The target is a DUF6894 domain-containing protein from Microvirga aerilata, or possibly one domain of it.

Target sequence: MPRYFFNVHIGSDVLGDPDGQDLRDPDQAWEVAKAMAQNLMQTKFEQPINWASSHIEVKDQADEIILEFPFLEAIQIDTQPH

The binder is an antibody Fv, with residues numbered sequentially along each chain shown.

Starting heavy and light chains: VH: EVQLVQSGAEVKKPGASVKVSCKASGYDFTDKSMYWVRQAPGQGLEWIGEIDPEDGETNFNEKFKSRATLTVDTSTSTAYLELSSLRSEDTAVYYCARKSARAYWGQGTLVTVSS VL: DIQMTQSPSSLSASVGDRVTITCKASQNIRFPLAWFQQKPGKAPKGLIYSRTLLESGVPSRFSGSGSGTDFTLTISSLQPEDFATYYCQQGLSVPVTFGQGTKVEIK

The predicted pose of the binder on its target:
């Protein structure tokens, strides 16, 4: 299984992911990044965070950036008829 | 450096088959799927299908599914497109391209189908 | 199938102009949206991948933006070597589909 690394960029600060996760493909990595963004935005931090200027950078084992997930995309309406 | 080198131009009669090769270098051939795209003269790009070199699984554009065959030879890091029952509208430049976050394209193979 | 619609289909511009090309998808793409440049007689060349990420060796005057169904390729200051045809591509679902192309010509 390919391994992906989820580096959290908050403004100019970077919270690195030294271990990564083994995932099926980049589509699954996108879903993980969305969930991480949702979780982080619901977390109470001591200082206010500008989510509009923040994103999650997903890299593969070759250190190539696969995608970037802007935090604000995790709060877009994700309603589907059931 | 990633390179995709394709076989030379082909001239075919209607009803014949053509097999285009694409030799990959500069990366682990089994790590990335290969896709095939064609471009008729003066036209846009049309996706034919893709193959995963690791297990040989394929996906096709339905337009080509009955006539196209995609294969790989992992020992030579080479992908193949075979298109059968050729028609004049199959005249195009055929490209291989590596499916990945970063795209690499072969130089193209002109296939001309004329009576 | 996801349809990709580019606009304009062609444009004329001068060296130094800011050029904007748009691509509309018939469905939400998420991230696998790419832009390619093609010159006559040459294979397409990758410019932008994953909506906004610049390919290696591509000048910084090229940028990609957009999300969901609406995407934009911008050339901030057109150079002589930028006169070409540009294509967007979605890689979300099979069949992979391209926009019909935008030809950028010398005014």
């Amino acid at each position: 299984m390919p391994r992906y690394f989820f580096n959290v960029h908050i403004g100019s600060d970077v919270l690195g992911d030294p271990d990564g996760q083994d995932l099926r493909d980049p589509d699954q990595a996108w879903e993980v990044a969305k969930a991480m963004a949702q979780n982080l935005m619901q977390t109470k931090f001591e200082q206010p965070i500008n989510w509009a200027s923040s994103h999650i950078e997903v890299k593969d084992q070759a250190d190539e950036i696969i995608l970037e997930f802007p935090f604000l995309e995790a709060i877009q309406i994700d309603t589907q008829p059931h | 450096e990633v390179q995709l080198v394709q076989s030379g131009a082909e001239v075919k009669k209607p009803g014949a088959s053509v097999k285009v090769s694409c030799k990959a270098s500069g990366y682990d051939f089994t790590d990335k799927s290969m896709y095939w795209v064609r471009q008729a003269p003066g036209q846009g790009l049309e996706w034919i299908g893709e193959i995963d070199p690791e297990d040989g699984e394929t996906n096709f554009n339905e337009k080509f599914k009955s006539r196209a065959t995609l294969t790989v030879d992992t020992s030579t890091s080479t992908a193949y497109l075979e298109l059968s029952s050729l028609r004049s509208e199959d005249t195009a430049v055929y490209y291989c391209a590596r499916k990945s976050a970063r795209a690499y394209w072969g130089q193209g193979t002109l296939v001309t189908v004329s009576s | 199938d996801i349809q990709m619609t580019q606009s304009p289909s062609s444009l004329s511009a001068s060296v130094g102009d800011r050029v904007t090309i748009t691509c509309k998808a018939s469905q939400n793409i998420r991230f696998p949206l790419a832009w390619f440049q093609q010159k006559p007689g040459k294979a397409p060349k990758g410019l932008i991948y994953s909506r906004t990420l610049l390919e290696s060796g591509v000048p910084s005057r090229f940028s990609g933006s957009g999300s969901g169904t609406d995407f934009t390729l911008t050339i901030s200051s057109l150079q002589p070597e930028d006169f070409a045809t540009y294509y967007c591509q979605q890689g979300l679902s099979v069949p992979v589909t391209f926009g019909q192309g935008t030809k950028v010509e010398i005014k």

The site on the target combines helical residues Pro26, Asp27, Trp30 and Glu73 with a loop and strand running from Glu64 to Pro70. All structures and outcomes here come from computational predictions assessed at the interface, not from measurements.

Round 1. Do lysine in place of heavy Arg102, tryptophan in place of light Arg30 and methionine in place of light Ser50 make the binder less effective?

Prediction: Yes, far less effective. In the starting design, light Arg30 forms a salt bridge with target Asp27 and rests against target Trp30. Light Ser50 hydrogen-bonds to the backbone of target Ile66 and touches Leu67, while heavy Arg102 grazes target Glu64. The variant cannot be placed reliably, so no single mutation can be blamed. The starting design remains the running best.

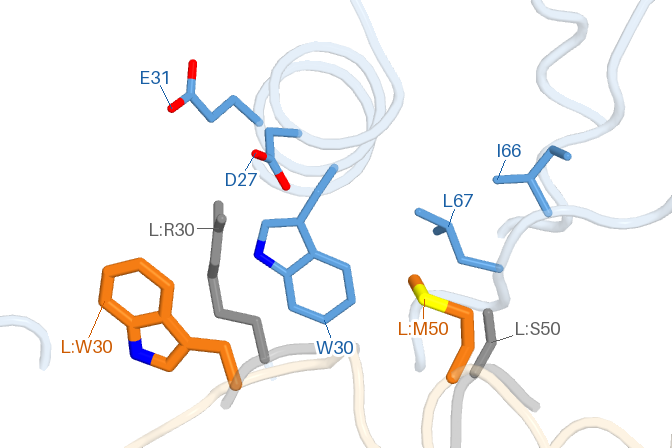
Light Trp30 and Met50 are overlaid on the earlier pose near target Asp27, Trp30 and Leu67, with old side chains gray, new ones orange and target residues blue. Only one of the repeated predictions is pictured each time, with dashes for its possible hydrogen bonds; the text follows the consensus of the predictions, so the two can differ.

Round 2. Judge the variant with arginine in place of light Pro32: does binding drop?

Prediction: No, it holds about steady. Proline at this CDR-L1 position has no stable contact, whereas arginine forms a salt bridge with target Asp27. Light Arg51 also gains a hydrogen bond to the backbone of target Glu68. The added contacts bring no clear benefit, and the mutation is not kept.

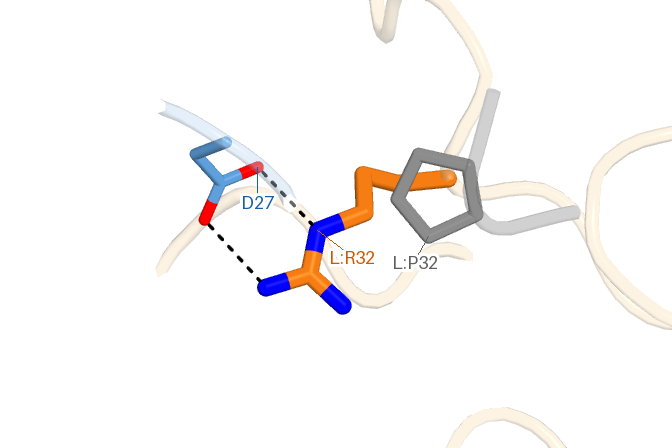
Arginine replaces light Pro32 beside target Asp27.

Round 3. Is binding raised, lowered or preserved by threonine in place of heavy Ala101, arginine in place of light Pro32 and threonine in place of light Val94?

Prediction: Raised, and all three mutations enter the running best. Light Arg32 again pairs with target Asp27, and light Arg51 again gains its backbone bond. In CDR-H3, heavy Thr101 only brushes target Ile66, where alanine sat snugly. Light position 94 has no lasting contact either way. Since Arg32 alone changes little, one or both threonines probably contribute, though these contacts do not show how.

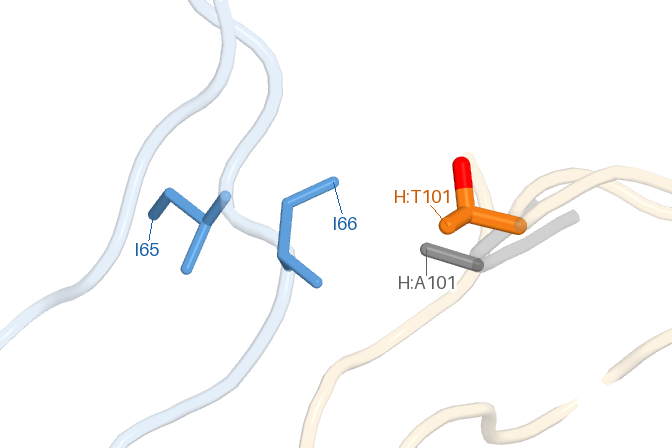
Threonine replaces heavy Ala101 near target Ile65 and Ile66.

Round 4. Do valine in place of light Ile29 and alanine in place of light Arg51 render the binder less effective?

Prediction: Yes, much less effective, and neither is kept. Light Arg51, in CDR-L2, lies against target Trp30, bonds to the Glu68 backbone and forms a salt bridge with Glu73. Alanine does none of this, and a new hydrogen bond from light Ser67 to target Glu73 does not compensate. Light position 29 has no steady contact before or after, making the lost arginine the likelier cause.

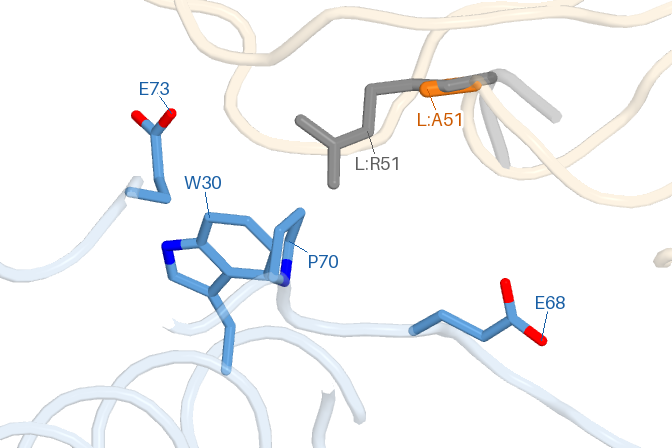
Alanine replaces light Arg51 near target Trp30, Glu68 and Glu73.

Round 5. Consider lysine in place of light Arg32, arginine in place of light Tyr49 and isoleucine in place of light Leu92: does binding drop?

Prediction: Yes, it drops, and the running best stands. Light Lys32 keeps the salt bridge to target Asp27. Light Arg49 retains tyrosine's bond to the backbone of target Ile65 and adds a salt bridge to Glu64, while light Thr52 gains a hydrogen bond to target Glu68. However, light Ile92 loses a faint contact with target Asp27, and light Ser50 and Arg51 stop packing against target Leu67 and Trp30, respectively. Lost packing may outweigh the polar gains.

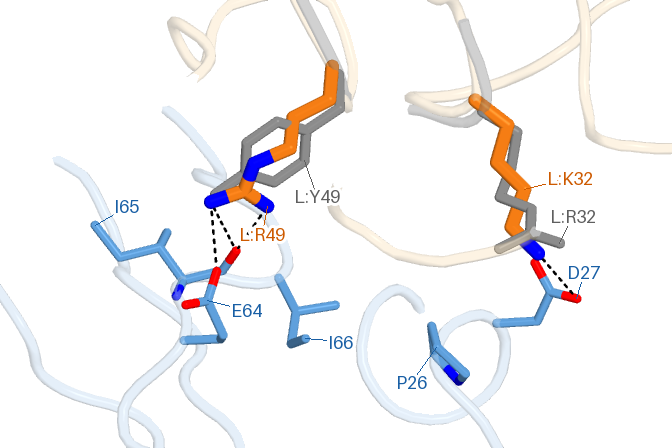
Light Arg49 and Lys32 replace tyrosine and arginine near target Asp27, Glu64 and Ile65.

Round 6. Does lysine in place of heavy Arg102 raise, lower or preserve binding?

Prediction: It roughly preserves it. In the running best, heavy Arg102 forms a salt bridge with target Glu64. Lysine does the same, suggesting that either positive side chain serves here. Arginine stays.

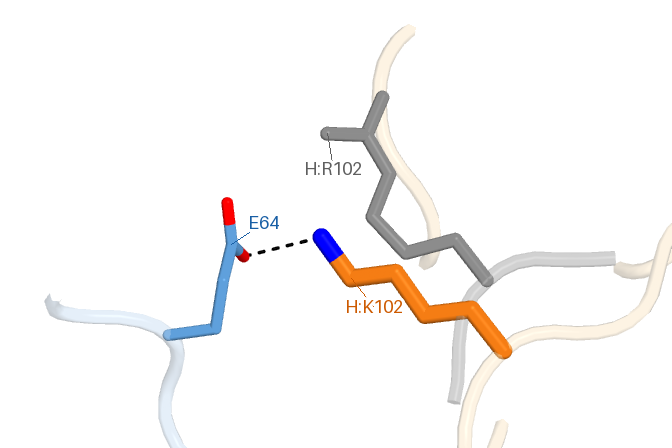
Lysine replaces heavy Arg102 beside target Glu64.

Round 7. Do aspartate in place of light Ser50 and tyrosine in place of light Arg51 make the binder less effective?

Prediction: Yes, far less effective, so both are discarded. The original pair holds the target strand through backbone bonds to Ile66 and Glu68, with the arginine also reaching target Trp30 and Glu73. No dependable pose emerges for the variant. Adding a negative charge while removing a positive one plausibly suits this acidic surface poorly.

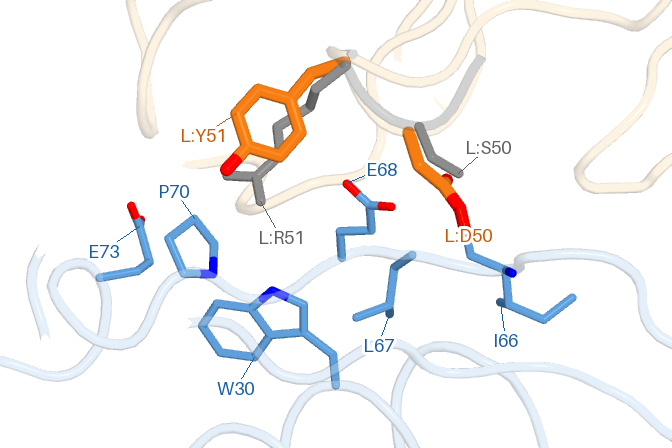
Light Asp50 and Tyr51 replace serine and arginine near target Trp30, Ile66, Glu68 and Glu73.

Round 8. Judge the variant with glycine in place of light Tyr49: does binding drop?

Prediction: Yes, it drops sharply, and tyrosine stays. This framework residue hydrogen-bonds to the backbone of target Ile65. With glycine, the binder's placement becomes uncertain. Removing the side chain probably costs that bond and may also deprive the neighboring CDR-L2 of support.

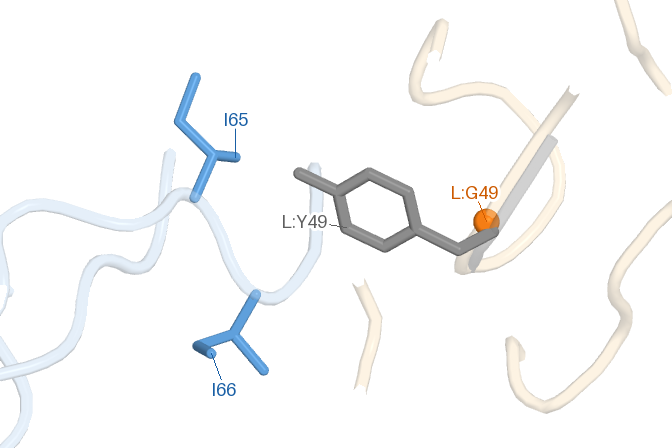
Glycine replaces light Tyr49 near target Ile65 and Ile66.

Round 9. Is binding raised, lowered or preserved by histidine in place of light Arg30 and aspartate in place of light Phe31?

Prediction: Greatly lowered, and neither is kept. In the running best, light Arg30 leans on target Trp30 and pairs with target Glu31, while light Phe31 nestles among target Pro26, Asp27, Trp30 and Leu67. The variant's contacts cannot be trusted, but aspartate would bring a negative charge into a largely hydrophobic patch beside target Asp27, a likely mismatch.

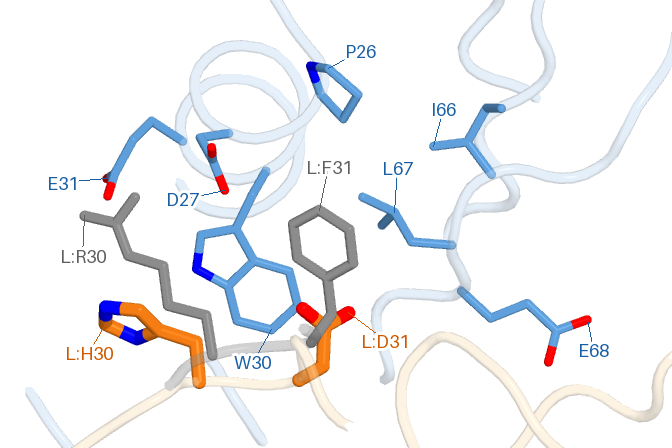
Light His30 and Asp31 are overlaid on the earlier pose near target Asp27, Trp30, Glu31 and Leu67.

Round 10. Do lysine in place of light Arg30, leucine in place of light Phe31 and lysine in place of light Leu53 render the binder less effective?

Prediction: Yes, much less effective, leaving the running best unchanged. Besides altering the same CDR-L1 pair, this puts a charge where light Leu53 lies along target Ile65, Leu67 and Glu68. No convincing complex is modelled. Poorer packing against both helix and strand is plausible, but the three effects cannot be separated.

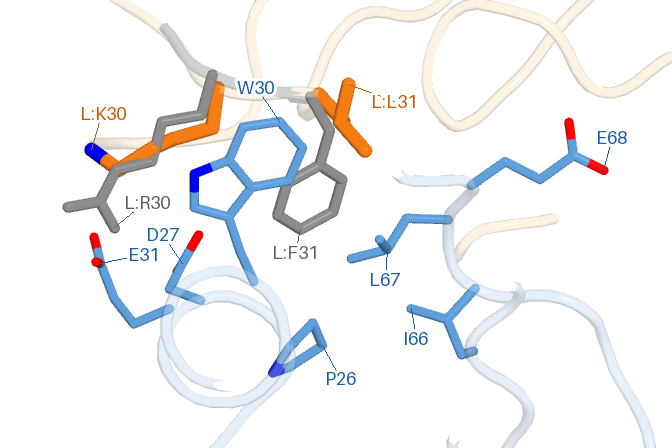
Light Lys30 and Leu31 are overlaid on the earlier pose near target Pro26, Trp30, Glu31 and Leu67.

Round 11. Consider proline in place of heavy Arg102 and methionine in place of light Leu53: does binding drop?

Prediction: Yes, it drops steeply, and both are set aside. Proline cannot supply heavy Arg102's salt bridge to target Glu64 and may distort CDR-H3. Methionine might also fit the target strand less well than leucine. Without a reliable pose, either explanation remains open.

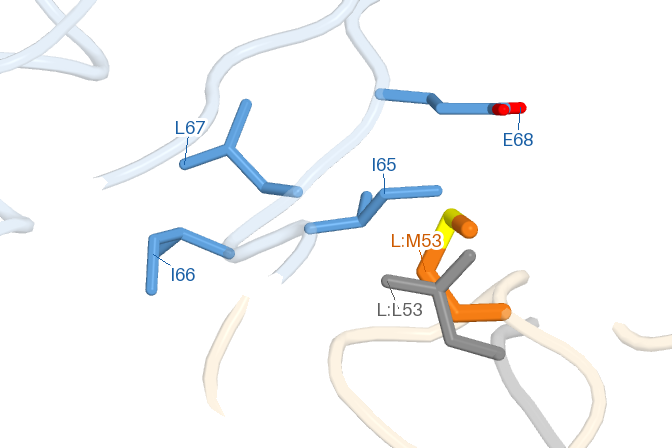
Methionine replaces light Leu53 near target Ile65, Leu67 and Glu68.

Round 12. Does glutamate in place of light Phe31 raise, lower or preserve binding?

Prediction: It lowers it, so phenylalanine stays. Glutamate hydrogen-bonds to target Trp30 and still touches Leu67, but gives up the ring's packing against target Pro26, Asp27 and Trp30. Light Arg30 also loses its salt bridge to target Glu31, and light Arg51 its packing against target Trp30. This patch appears to prefer a broad nonpolar surface.

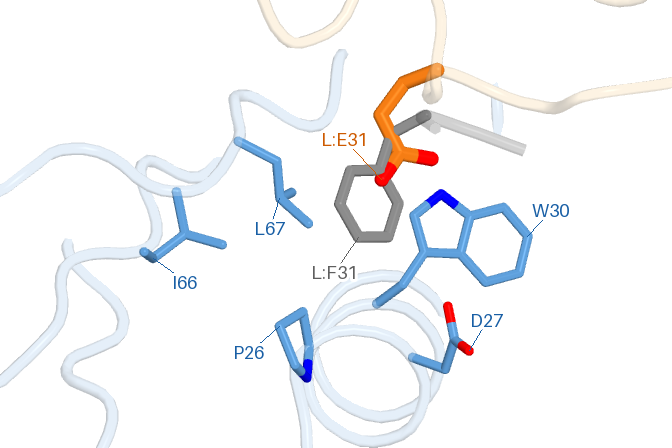
Glutamate replaces light Phe31 among target Pro26, Asp27, Trp30 and Leu67.

Round 13. Does tyrosine in place of light Arg51 make the binder less effective?

Prediction: Yes, less effective, and arginine stays. Tyrosine still rests on target Trp30, and heavy Thr101 settles against target Ile66, but the bonds to target Glu68 and Glu73 disappear. Packing alone thus seems insufficient here. The loss is milder than in round 7, suggesting that light Asp50 adds harm there.

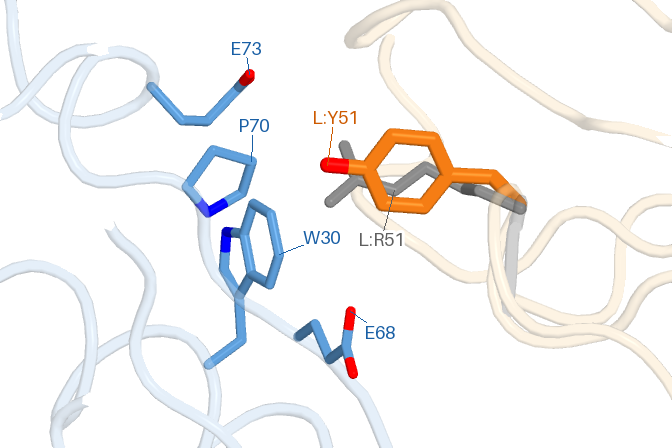
Tyrosine replaces light Arg51 near target Trp30, Glu68 and Glu73.

Round 14. Judge the variant with phenylalanine in place of light Thr52: does binding drop?

Prediction: No, it climbs, and the mutation joins the running best. Threonine at this CDR-L2 position only skims target Glu68, whereas phenylalanine packs against target Pro70. Aromatic rings sit well against proline, and this extra nonpolar contact probably explains the gain.

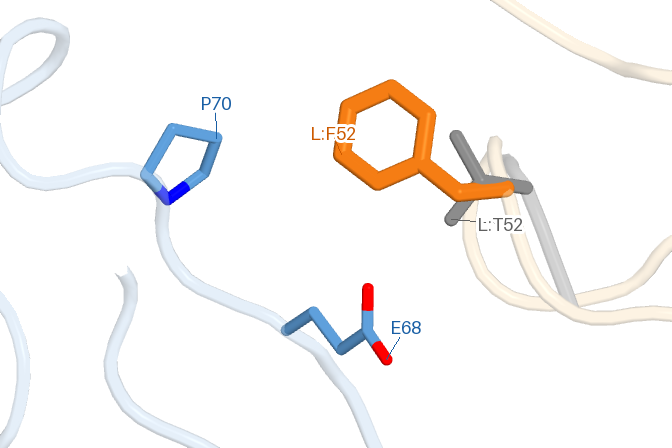
Phenylalanine replaces light Thr52 near target Glu68 and Pro70.

Round 15. Is binding raised, lowered or preserved by tryptophan in place of light Phe31 and aspartate in place of light Leu92?

Prediction: Raised, and both are carried forward. In the running best, light Phe31 touches target Pro26, Trp30 and Leu67, and tryptophan covers these plus Asp27. In CDR-L3, light Asp92 gives up leucine's marginal contact with target Asp27, while light Arg30 loses its salt bridge to target Glu31. The larger ring is a plausible source of the gain, but neither mutation is tested alone.

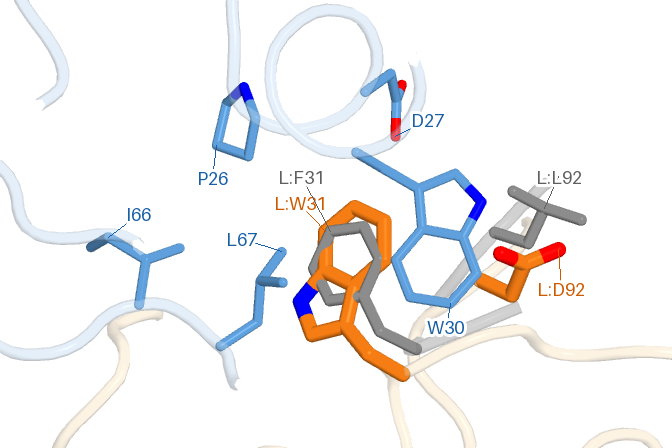
Light Trp31 and Asp92 replace phenylalanine and leucine, shown with target Pro26, Asp27, Trp30 and Leu67.

The best design overall comes from round 15 and carries heavy Thr101 with light Trp31, Arg32, Phe52, Asp92 and Thr94. It is predicted to bind far better than the start, and its interface is modelled with confidence.

Final heavy and light chains: VH: EVQLVQSGAEVKKPGASVKVSCKASGYDFTDKSMYWVRQAPGQGLEWIGEIDPEDGETNFNEKFKSRATLTVDTSTSTAYLELSSLRSEDTAVYYCARKSTRAYWGQGTLVTVSS VL: DIQMTQSPSSLSASVGDRVTITCKASQNIRWRLAWFQQKPGKAPKGLIYSRFLLESGVPSRFSGSGSGTDFTLTISSLQPEDFATYYCQQGDSTPVTFGQGTKVEIK

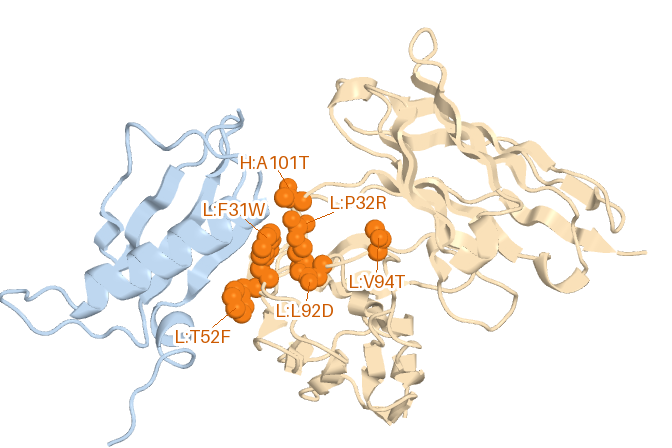
The final complex shows the target in pale blue and the binder in pale orange, with side chains that differ from the start as orange spheres.

The predictions favor an interface carried mainly by the light chain. They call for a large aromatic at light position 31, against target Pro26, Asp27, Trp30 and Leu67, and phenylalanine at light position 52, against target Pro70. At light position 51 they favor arginine, which reaches target Trp30, the Glu68 backbone and Glu73 at once. Light Tyr49 and Ser50 supply hydrogen bonds to the target backbone, with hydrophobic light Leu53 packed alongside.

Around this core, light Arg30 and Arg32 pair with target Asp27, heavy Thr101 hydrogen-bonds to target Glu64, and heavy position 102 accepts arginine or lysine, though an extra salt bridge alone need not help. The predictions argue against acidic residues at light position 31 and probably 50, against stripping the side chain from light position 49, and against giving up light Arg51's charge and reach.